Interviewer: The target is a DUF5753 domain-containing protein from Pseudomonadota, possibly just one domain of it.

Target sequence: MIGELEAGRERLLSAPASRRLLSLLRQRLQSITRNIYIVRHIPEQYEELYDILVDGTTIVYVELPRDASSTEIVFEKSSVKEYLDAHRRMTKPDRRKLELALELAQQ

Starting minibinder: QVDLDELLDFQRRNPGPEIPPTRDELAFLVEDLGMTADDLRAFLASGEPISRADHARYREWRRAR

Predicted structure:
């Protein structure tokens, strides 16, 4: 799971397939550091859904349409506390992944 | 009633769309569109994605939950 989080970060920061997502994050956050972890990713038929931990303090929720011409992007920020309050029923694997990402973000 | 676990198993065992519907997308088709298990099996086997009009309804349904 640590390896998954770190590999996902490297793919986000450097892989061509993640270029649209990275560009969106840079635009909306103004800048990003390497303190970034994808803690949830759901590929749906028409869009990708992401929960991303930024700087160990902020969860960014993204809905990114697969169609690059679509204007239906969703970008919403919350604190980790707000995220946990809203996701009390998350699965144990999802909770462990978030907890581990929070630990990695402190290093 | 419709057993989503059985439909997800059917989906794994049969050719279907390039990006298969998720459990939430299937739940929407049952709960909001009233599709039966037979309707869903035929739909999944067709290889067609959820229509764009239905997807727009799904997004509203997803956010309301």
């Amino acid at each position: 799971m640590i390896g998954e989080l770190e590999a996902g970060r490297e793919r986000l920061l450097s892989a061509p397939a993640s270029r649209r997502l990275l560009s969106l994050l840079r635009q909306r956050l103004q800048s990003i550091t390497r303190n970034i972890y994808i803690v949830r990713h759901i590929p749906e038929q028409y869009e990708e859904l992401y929960d991303i931990l930024v700087d160990g303090t902020t969860i960014v929720y993204v809905e990114l349409p697969r169609d690059a011409s679509s204007t239906e992007i969703v970008f919403e920020k919350s604190s980790v506390k707000e995220y946990l309050d809203a996701h009390r029923r998350m699965t144990k694997p999802d909770r462990r992944k978030l907890e581990l990402a929070l630990e990695l973000a402190q290093q | 009633q419709v057993d989503l676990d059985e439909l997800l198993d059917f989906q794994r065992r049969n050719p279907g769309p390039e990006i298969p519907p998720t459990r939430d997308e299937l739940a929407f088709l049952v709960e909001d569109l009233g599709m039966t298990a037979d309707d869903l099996r035929a739909f999944l086997a067709s290889g067609e994605p959820i229509s764009r009009a239905d997807h727009a309804r799904y997004r509203e349904w997803r956010r309301a939950r």

All structures and binding effects here are predictions from evaluating modelled interfaces, not measurements.

What does R52->Y do? The binder's R52, in helix 4, rests against the target's Y46.

Designer: The modelled interaction is essentially unchanged, so the starting design remains the incumbent. Tyrosine also lies against Y46, and may simply offer comparable surface.

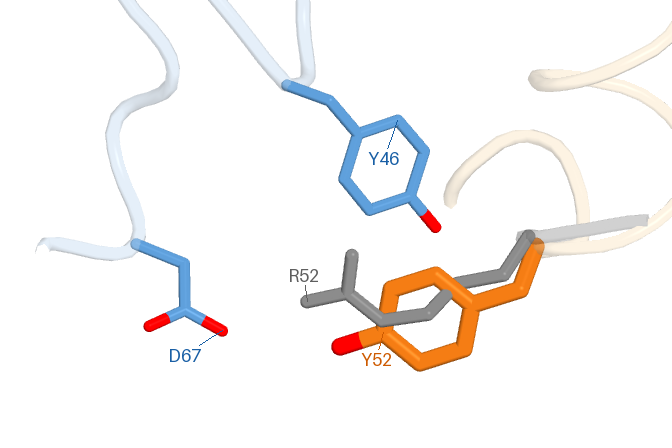
R52->Y beside target Y46 and D67, with the old side chain gray, the new one orange and target residues blue. The close-ups each come from a single predicted structure, whose polar contacts are dashed; the text follows the consensus of the predictions, so the two can differ.

Interviewer: How about I50->F with R52->H? The backbone of binder loop residue I50 hydrogen-bonds to target Q45 and Y46, while R52 touches Y46.

Designer: The pair is expected to reduce affinity. The backbone bonds survive and both new rings meet Y46, so the contacts explain little, and neither mutation can be singled out.

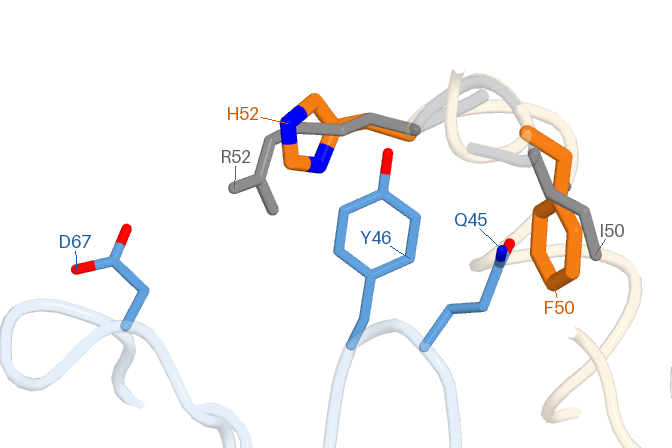
I50->F and R52->H with target Q45, Y46 and D67.

Interviewer: Binder H55, in helix 4, also leans on target Y46. What happens with H55->Y?

Designer: The modelled interaction gets stronger, and this variant becomes the incumbent. Y55 hydrogen-bonds to target E44 and E47 while lying against Q45, Y46 and E47. Binder T22 also gains a hydrogen bond to E44. The longer side chain probably lets a hydroxyl reach the acids while the ring covers the loop between them.

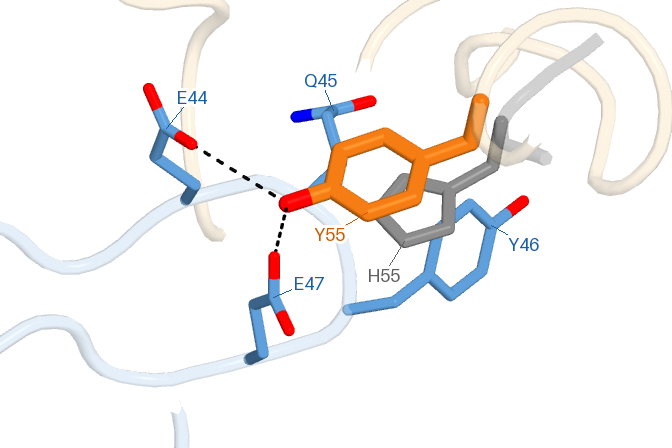
H55->Y with target E44, Q45, Y46 and E47.

Interviewer: And R62->Y? This helix 4 arginine forms salt bridges with target E44, E47 and E63 and touches L49.

Designer: Predicted affinity falls sharply, and the binder has no reliable placement. Presumably a neutral ring cannot replace a positive charge among clustered glutamates.

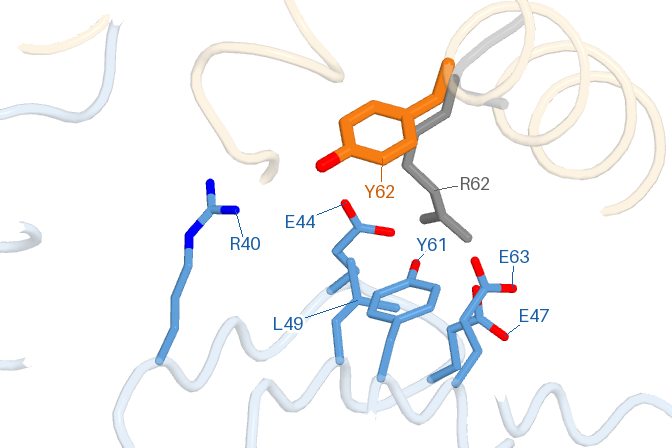
R62->Y with target R40, E44, E47, L49, Y61 and E63.

Interviewer: What about R52->F, at the binder's contact with target Y46?

Designer: The modelled interaction weakens, although phenylalanine still touches Y46. Arginine and tyrosine both have polar tips, which this position may prefer, but the contacts show no clear cause.

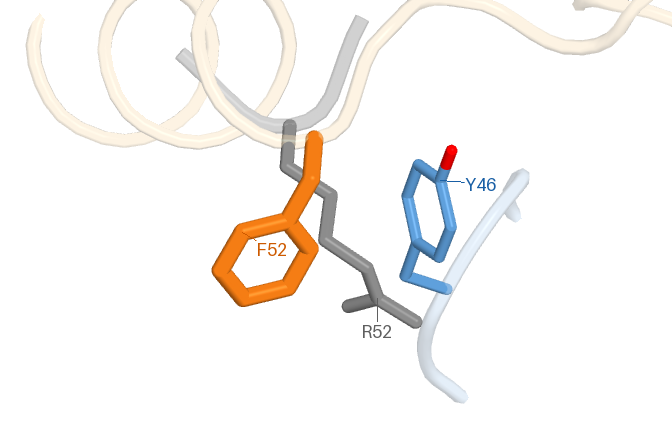
R52->F beside target Y46.

Interviewer: In the incumbent, R63 of helix 4 forms a salt bridge with target E76. How does R63->Q fare?

Designer: Predicted affinity holds about level, and the incumbent stays. Glutamine makes no lasting contact with the target, suggesting that this bridge contributes little.

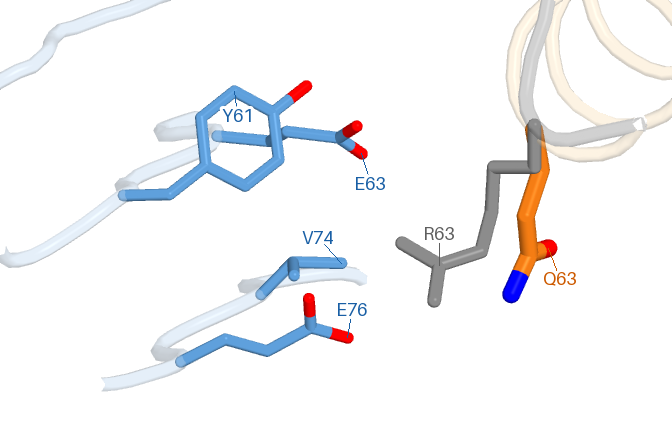
R63->Q with target Y61, E63, V74 and E76.

Interviewer: Binder Y58, on the same helix, touches target E44 and hydrogen-bonds to it. What does Y58->H do?

Designer: It makes little difference to the modelled interaction and is not adopted. Histidine keeps both contacts, so either polar ring seems adequate, even though binder T22 loses its bond to E44.

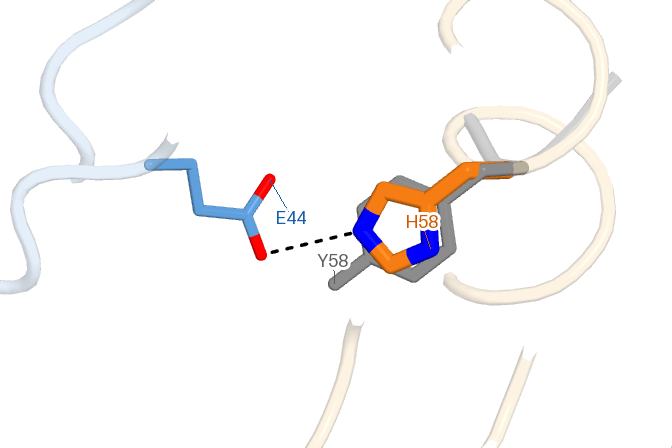
Y58->H beside target E44.

Interviewer: Suppose the binder's arginine against target Y46 becomes an acid, R52->D?

Designer: That is expected to reduce affinity greatly. Aspartate hydrogen-bonds to Y46 but no longer lies against it. Binder I19 also loses its backbone bond to target Q45, and Y55 its bond to E44. A short, negative side chain probably suits this acidic surface poorly.

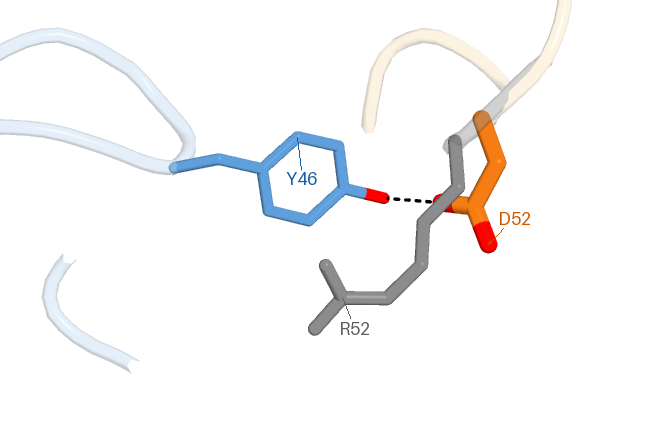
R52->D beside target Y46.

Interviewer: What of I50->L? The incumbent's I50 touches target Q45, alongside its backbone bonds to Q45 and Y46.

Designer: The modelled interaction gets weaker. Leucine makes the same contacts, so they offer no explanation. Isoleucine's particular shape may support the loop better.

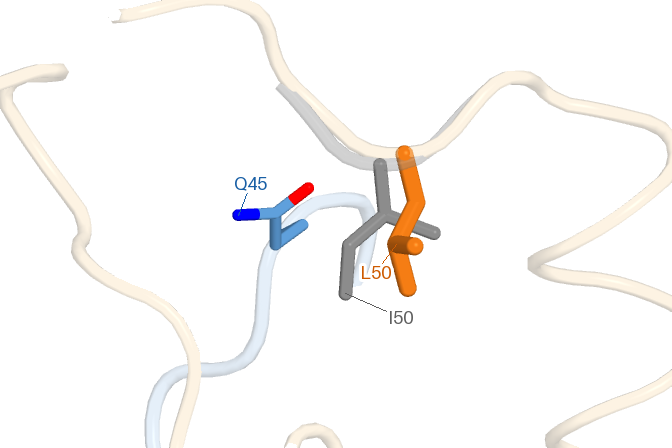
I50->L beside target Q45.

Interviewer: Y55->F removes a hydroxyl from the binder residue that bonds to target E44 and E47 and covers Q45, Y46 and E47. The result?

Designer: Predicted affinity drops. The ring still meets Y46 and E47, but its hydrogen bonds disappear, as does binder T22's bond to E44. This supports the hydroxyl as a source of tyrosine's advantage.

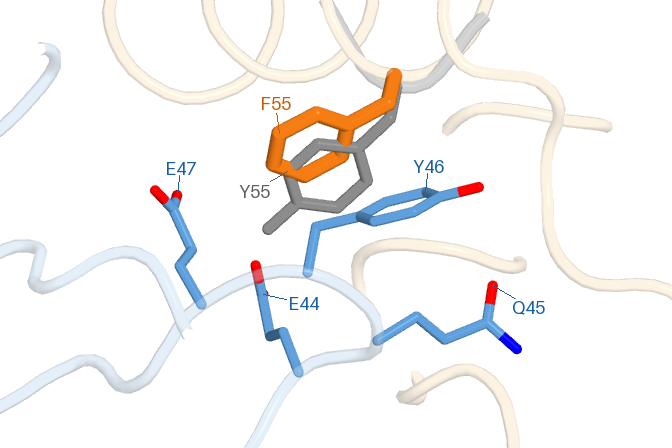
Y55->F with target E44, Q45, Y46 and E47.

Interviewer: Consider E25->R with P49->Y. Binder E25, in helix 2, touches target E44 and Q45 and bonds to Q45's backbone, despite sharing E44's charge. Loop residue P49 only grazes Q45 and Y46.

Designer: The modelled interaction becomes much weaker. R25 gains a salt bridge with E44 and Y49 touches Q45, but position 25 loses its bond to Q45's backbone. Binder I19 loses its hold on Q45 and R66, and Y55 its bond to E44. Those losses probably outweigh the new bridge, though either mutation could be responsible.

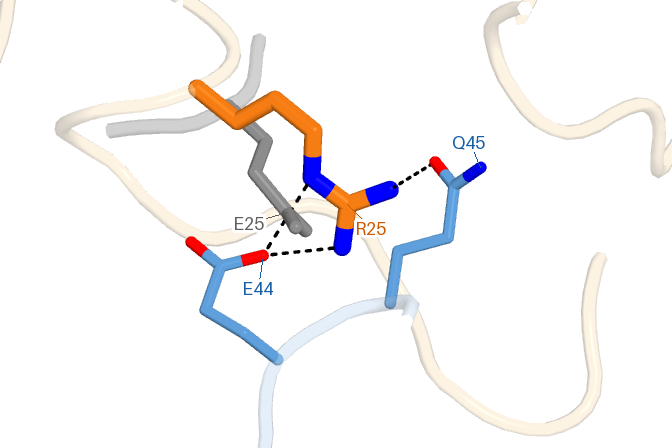
E25->R with target E44 and Q45.

Interviewer: And I19->F with I50->V? Binder loop residue I19 touches target E44 and R66, and its backbone bonds to Q45. I50 holds Q45 and Y46 through its backbone.

Designer: Together they are expected to reduce affinity. Valine preserves I50's contacts. F19 lies against target P43, Q45 and R66, but its backbone bond is gone, as is binder E25's bond to Q45. The larger ring may displace the loop, but this variant cannot separate the mutations.

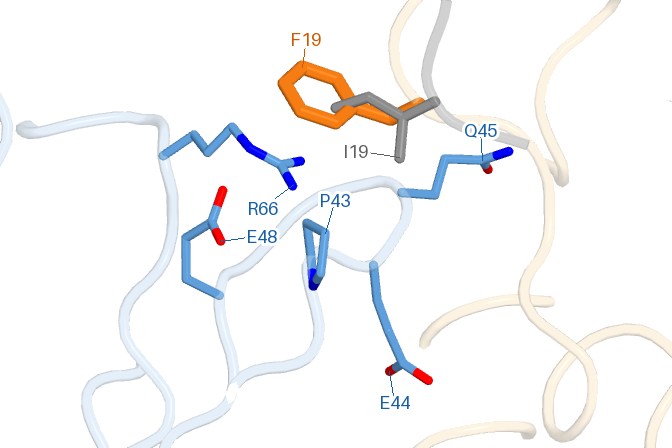
I19->F with target P43, E44, Q45, E48 and R66.

Interviewer: What happens with Y58->F and R62->L? Binder Y58 bonds to target E44, and R62 bridges E44, E47 and E63.

Designer: Predicted binding is far weaker, with no dependable docking arrangement. Both mutations strip polar groups that face glutamates. Losing R62 could be enough, judging from R62->Y, but the share of Y58->F is unknown.

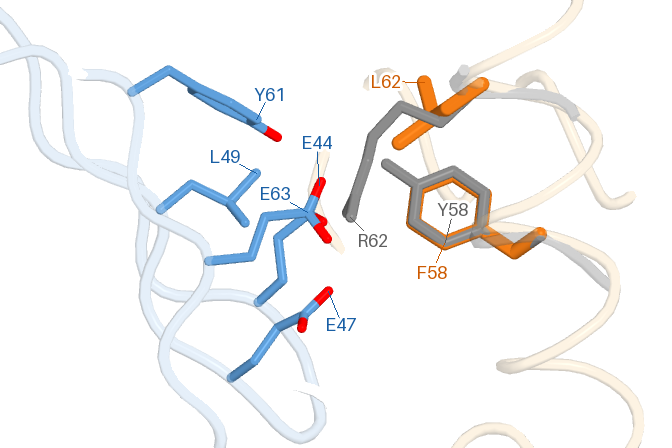
R62->L and Y58->F laid onto the earlier design's pose, with target E44, E47, L49, Y61 and E63.

Interviewer: How do P17->A and M35->Y fare? Both sit in binder loops without lasting target contact.

Designer: They are expected to enhance affinity, and both enter the incumbent. Neither new residue engages the target steadily. An effect on the binder's own shape is possible, but the contacts give no reason, and neither mutation earns individual credit.

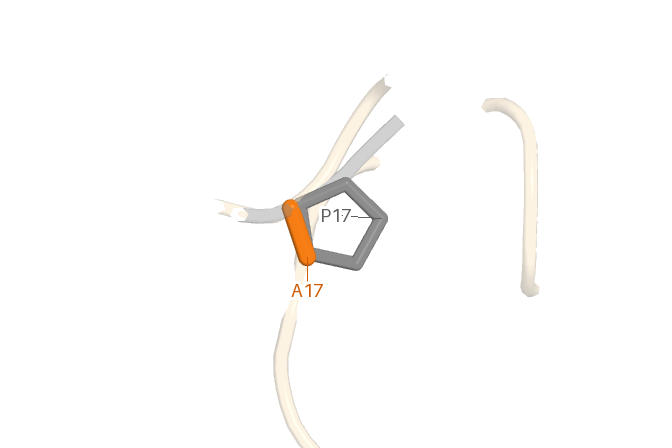
P17->A, with no target residue near enough to draw.

Interviewer: What about E25->Q alone? It neutralizes the binder's acid that sits beside target E44 and bonds to Q45's backbone.

Designer: The modelled interaction weakens. Q25 still touches and hydrogen-bonds to Q45, but binder I19 loses its backbone bond to Q45 and Y55 its bond to E44. The same bonds vanish in the variant containing E25->R, so glutamate may organize this network despite the charge repulsion.

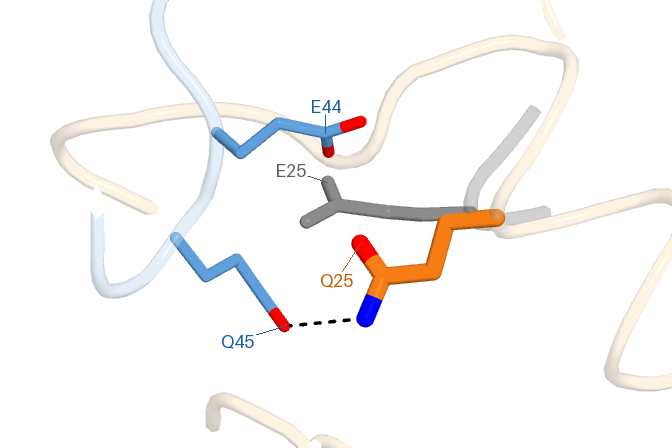
E25->Q with target E44 and Q45.

Interviewer: And I19->Q with I50->E? Both binder isoleucines make backbone bonds to target Q45. I19 also touches R66, while I50 touches Q45 and bonds to Y46.

Designer: Expected affinity falls steeply, and no trustworthy pose emerges. Polar replacements may unsettle both loops, and E50 adds negative charge near an acidic patch. Their separate effects are unknown.

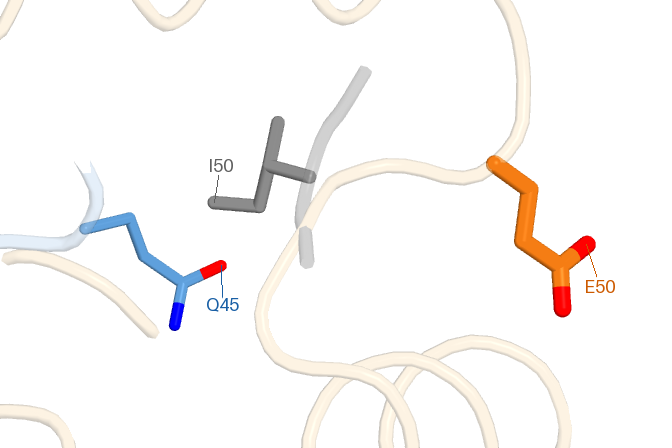
I50->E laid onto the earlier design's pose, beside target Q45.

Interviewer: What does R62->F do, where the binder's arginine meets target E44, E47, E63 and L49?

Designer: The modelled interaction gets far weaker, leaving the binder's position uncertain. Every variant that removes this arginine behaves that way, which suggests its charge anchors the interface.

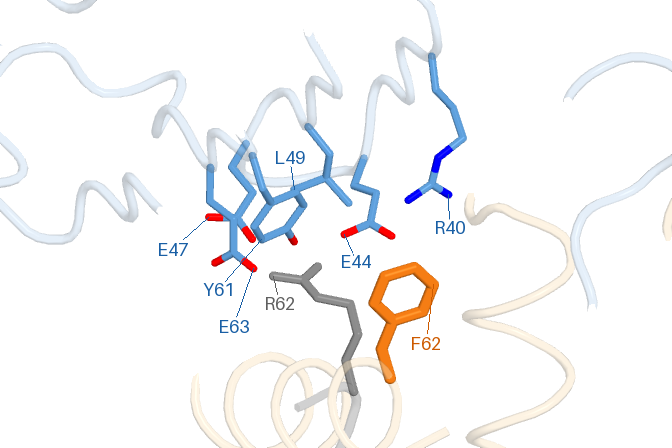
R62->F with target R40, E44, E47, L49, Y61 and E63.

Interviewer: Binder L7, in helix 1, has no persistent contact with the target. What about L7->M?

Designer: It is expected to enhance affinity and joins the incumbent. Methionine makes no steady target contact either, so any benefit is presumably indirect and the contacts leave it unexplained.

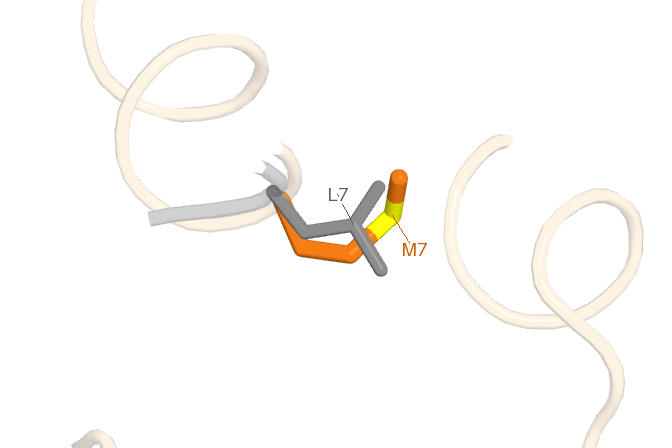
L7->M, with no target residue near enough to draw.

Interviewer: Which design is best overall?

Designer: The one carrying L7->M, P17->A, M35->Y and H55->Y. Its interface is confidently modelled, and its predicted binding is much stronger than the starting design's.

Final sequence: QVDLDEMLDFQRRNPGAEIPPTRDELAFLVEDLGYTADDLRAFLASGEPISRADYARYREWRRAR

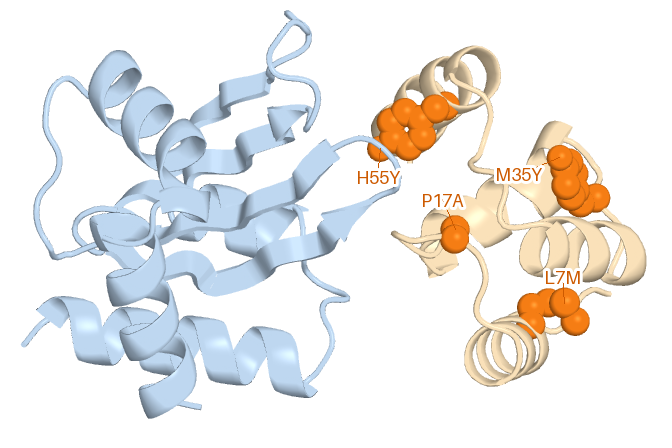
The whole final complex, with the target pale blue, the binder pale orange and side chains that differ from the start as orange spheres.

Interviewer: So what does this target want from a binder?

Designer: The predictions favor a binder that grips the target's stretch from E44 to E47 and supplies positive charge to the surrounding glutamates. On binder helix 4, that means arginine at 62, facing target E44, E47 and E63. R59 also bridges E47, E63 and E72, though it is never varied, while R63 appears dispensable. Position 55 favors tyrosine, with its ring against the target loop and its hydroxyl reaching the acids. Position 58 accepts tyrosine or histidine, and 52 arginine or tyrosine.

Around target Q45 and Y46, the predictions favor keeping the binder's isoleucines at 19 and 50, with their backbone hydrogen bonds, and glutamate at 25. They disfavor uncharged replacements at 62, phenylalanine at 52 or 55, aspartate at 52, and removing a like charge at the cost of nearby hydrogen bonds.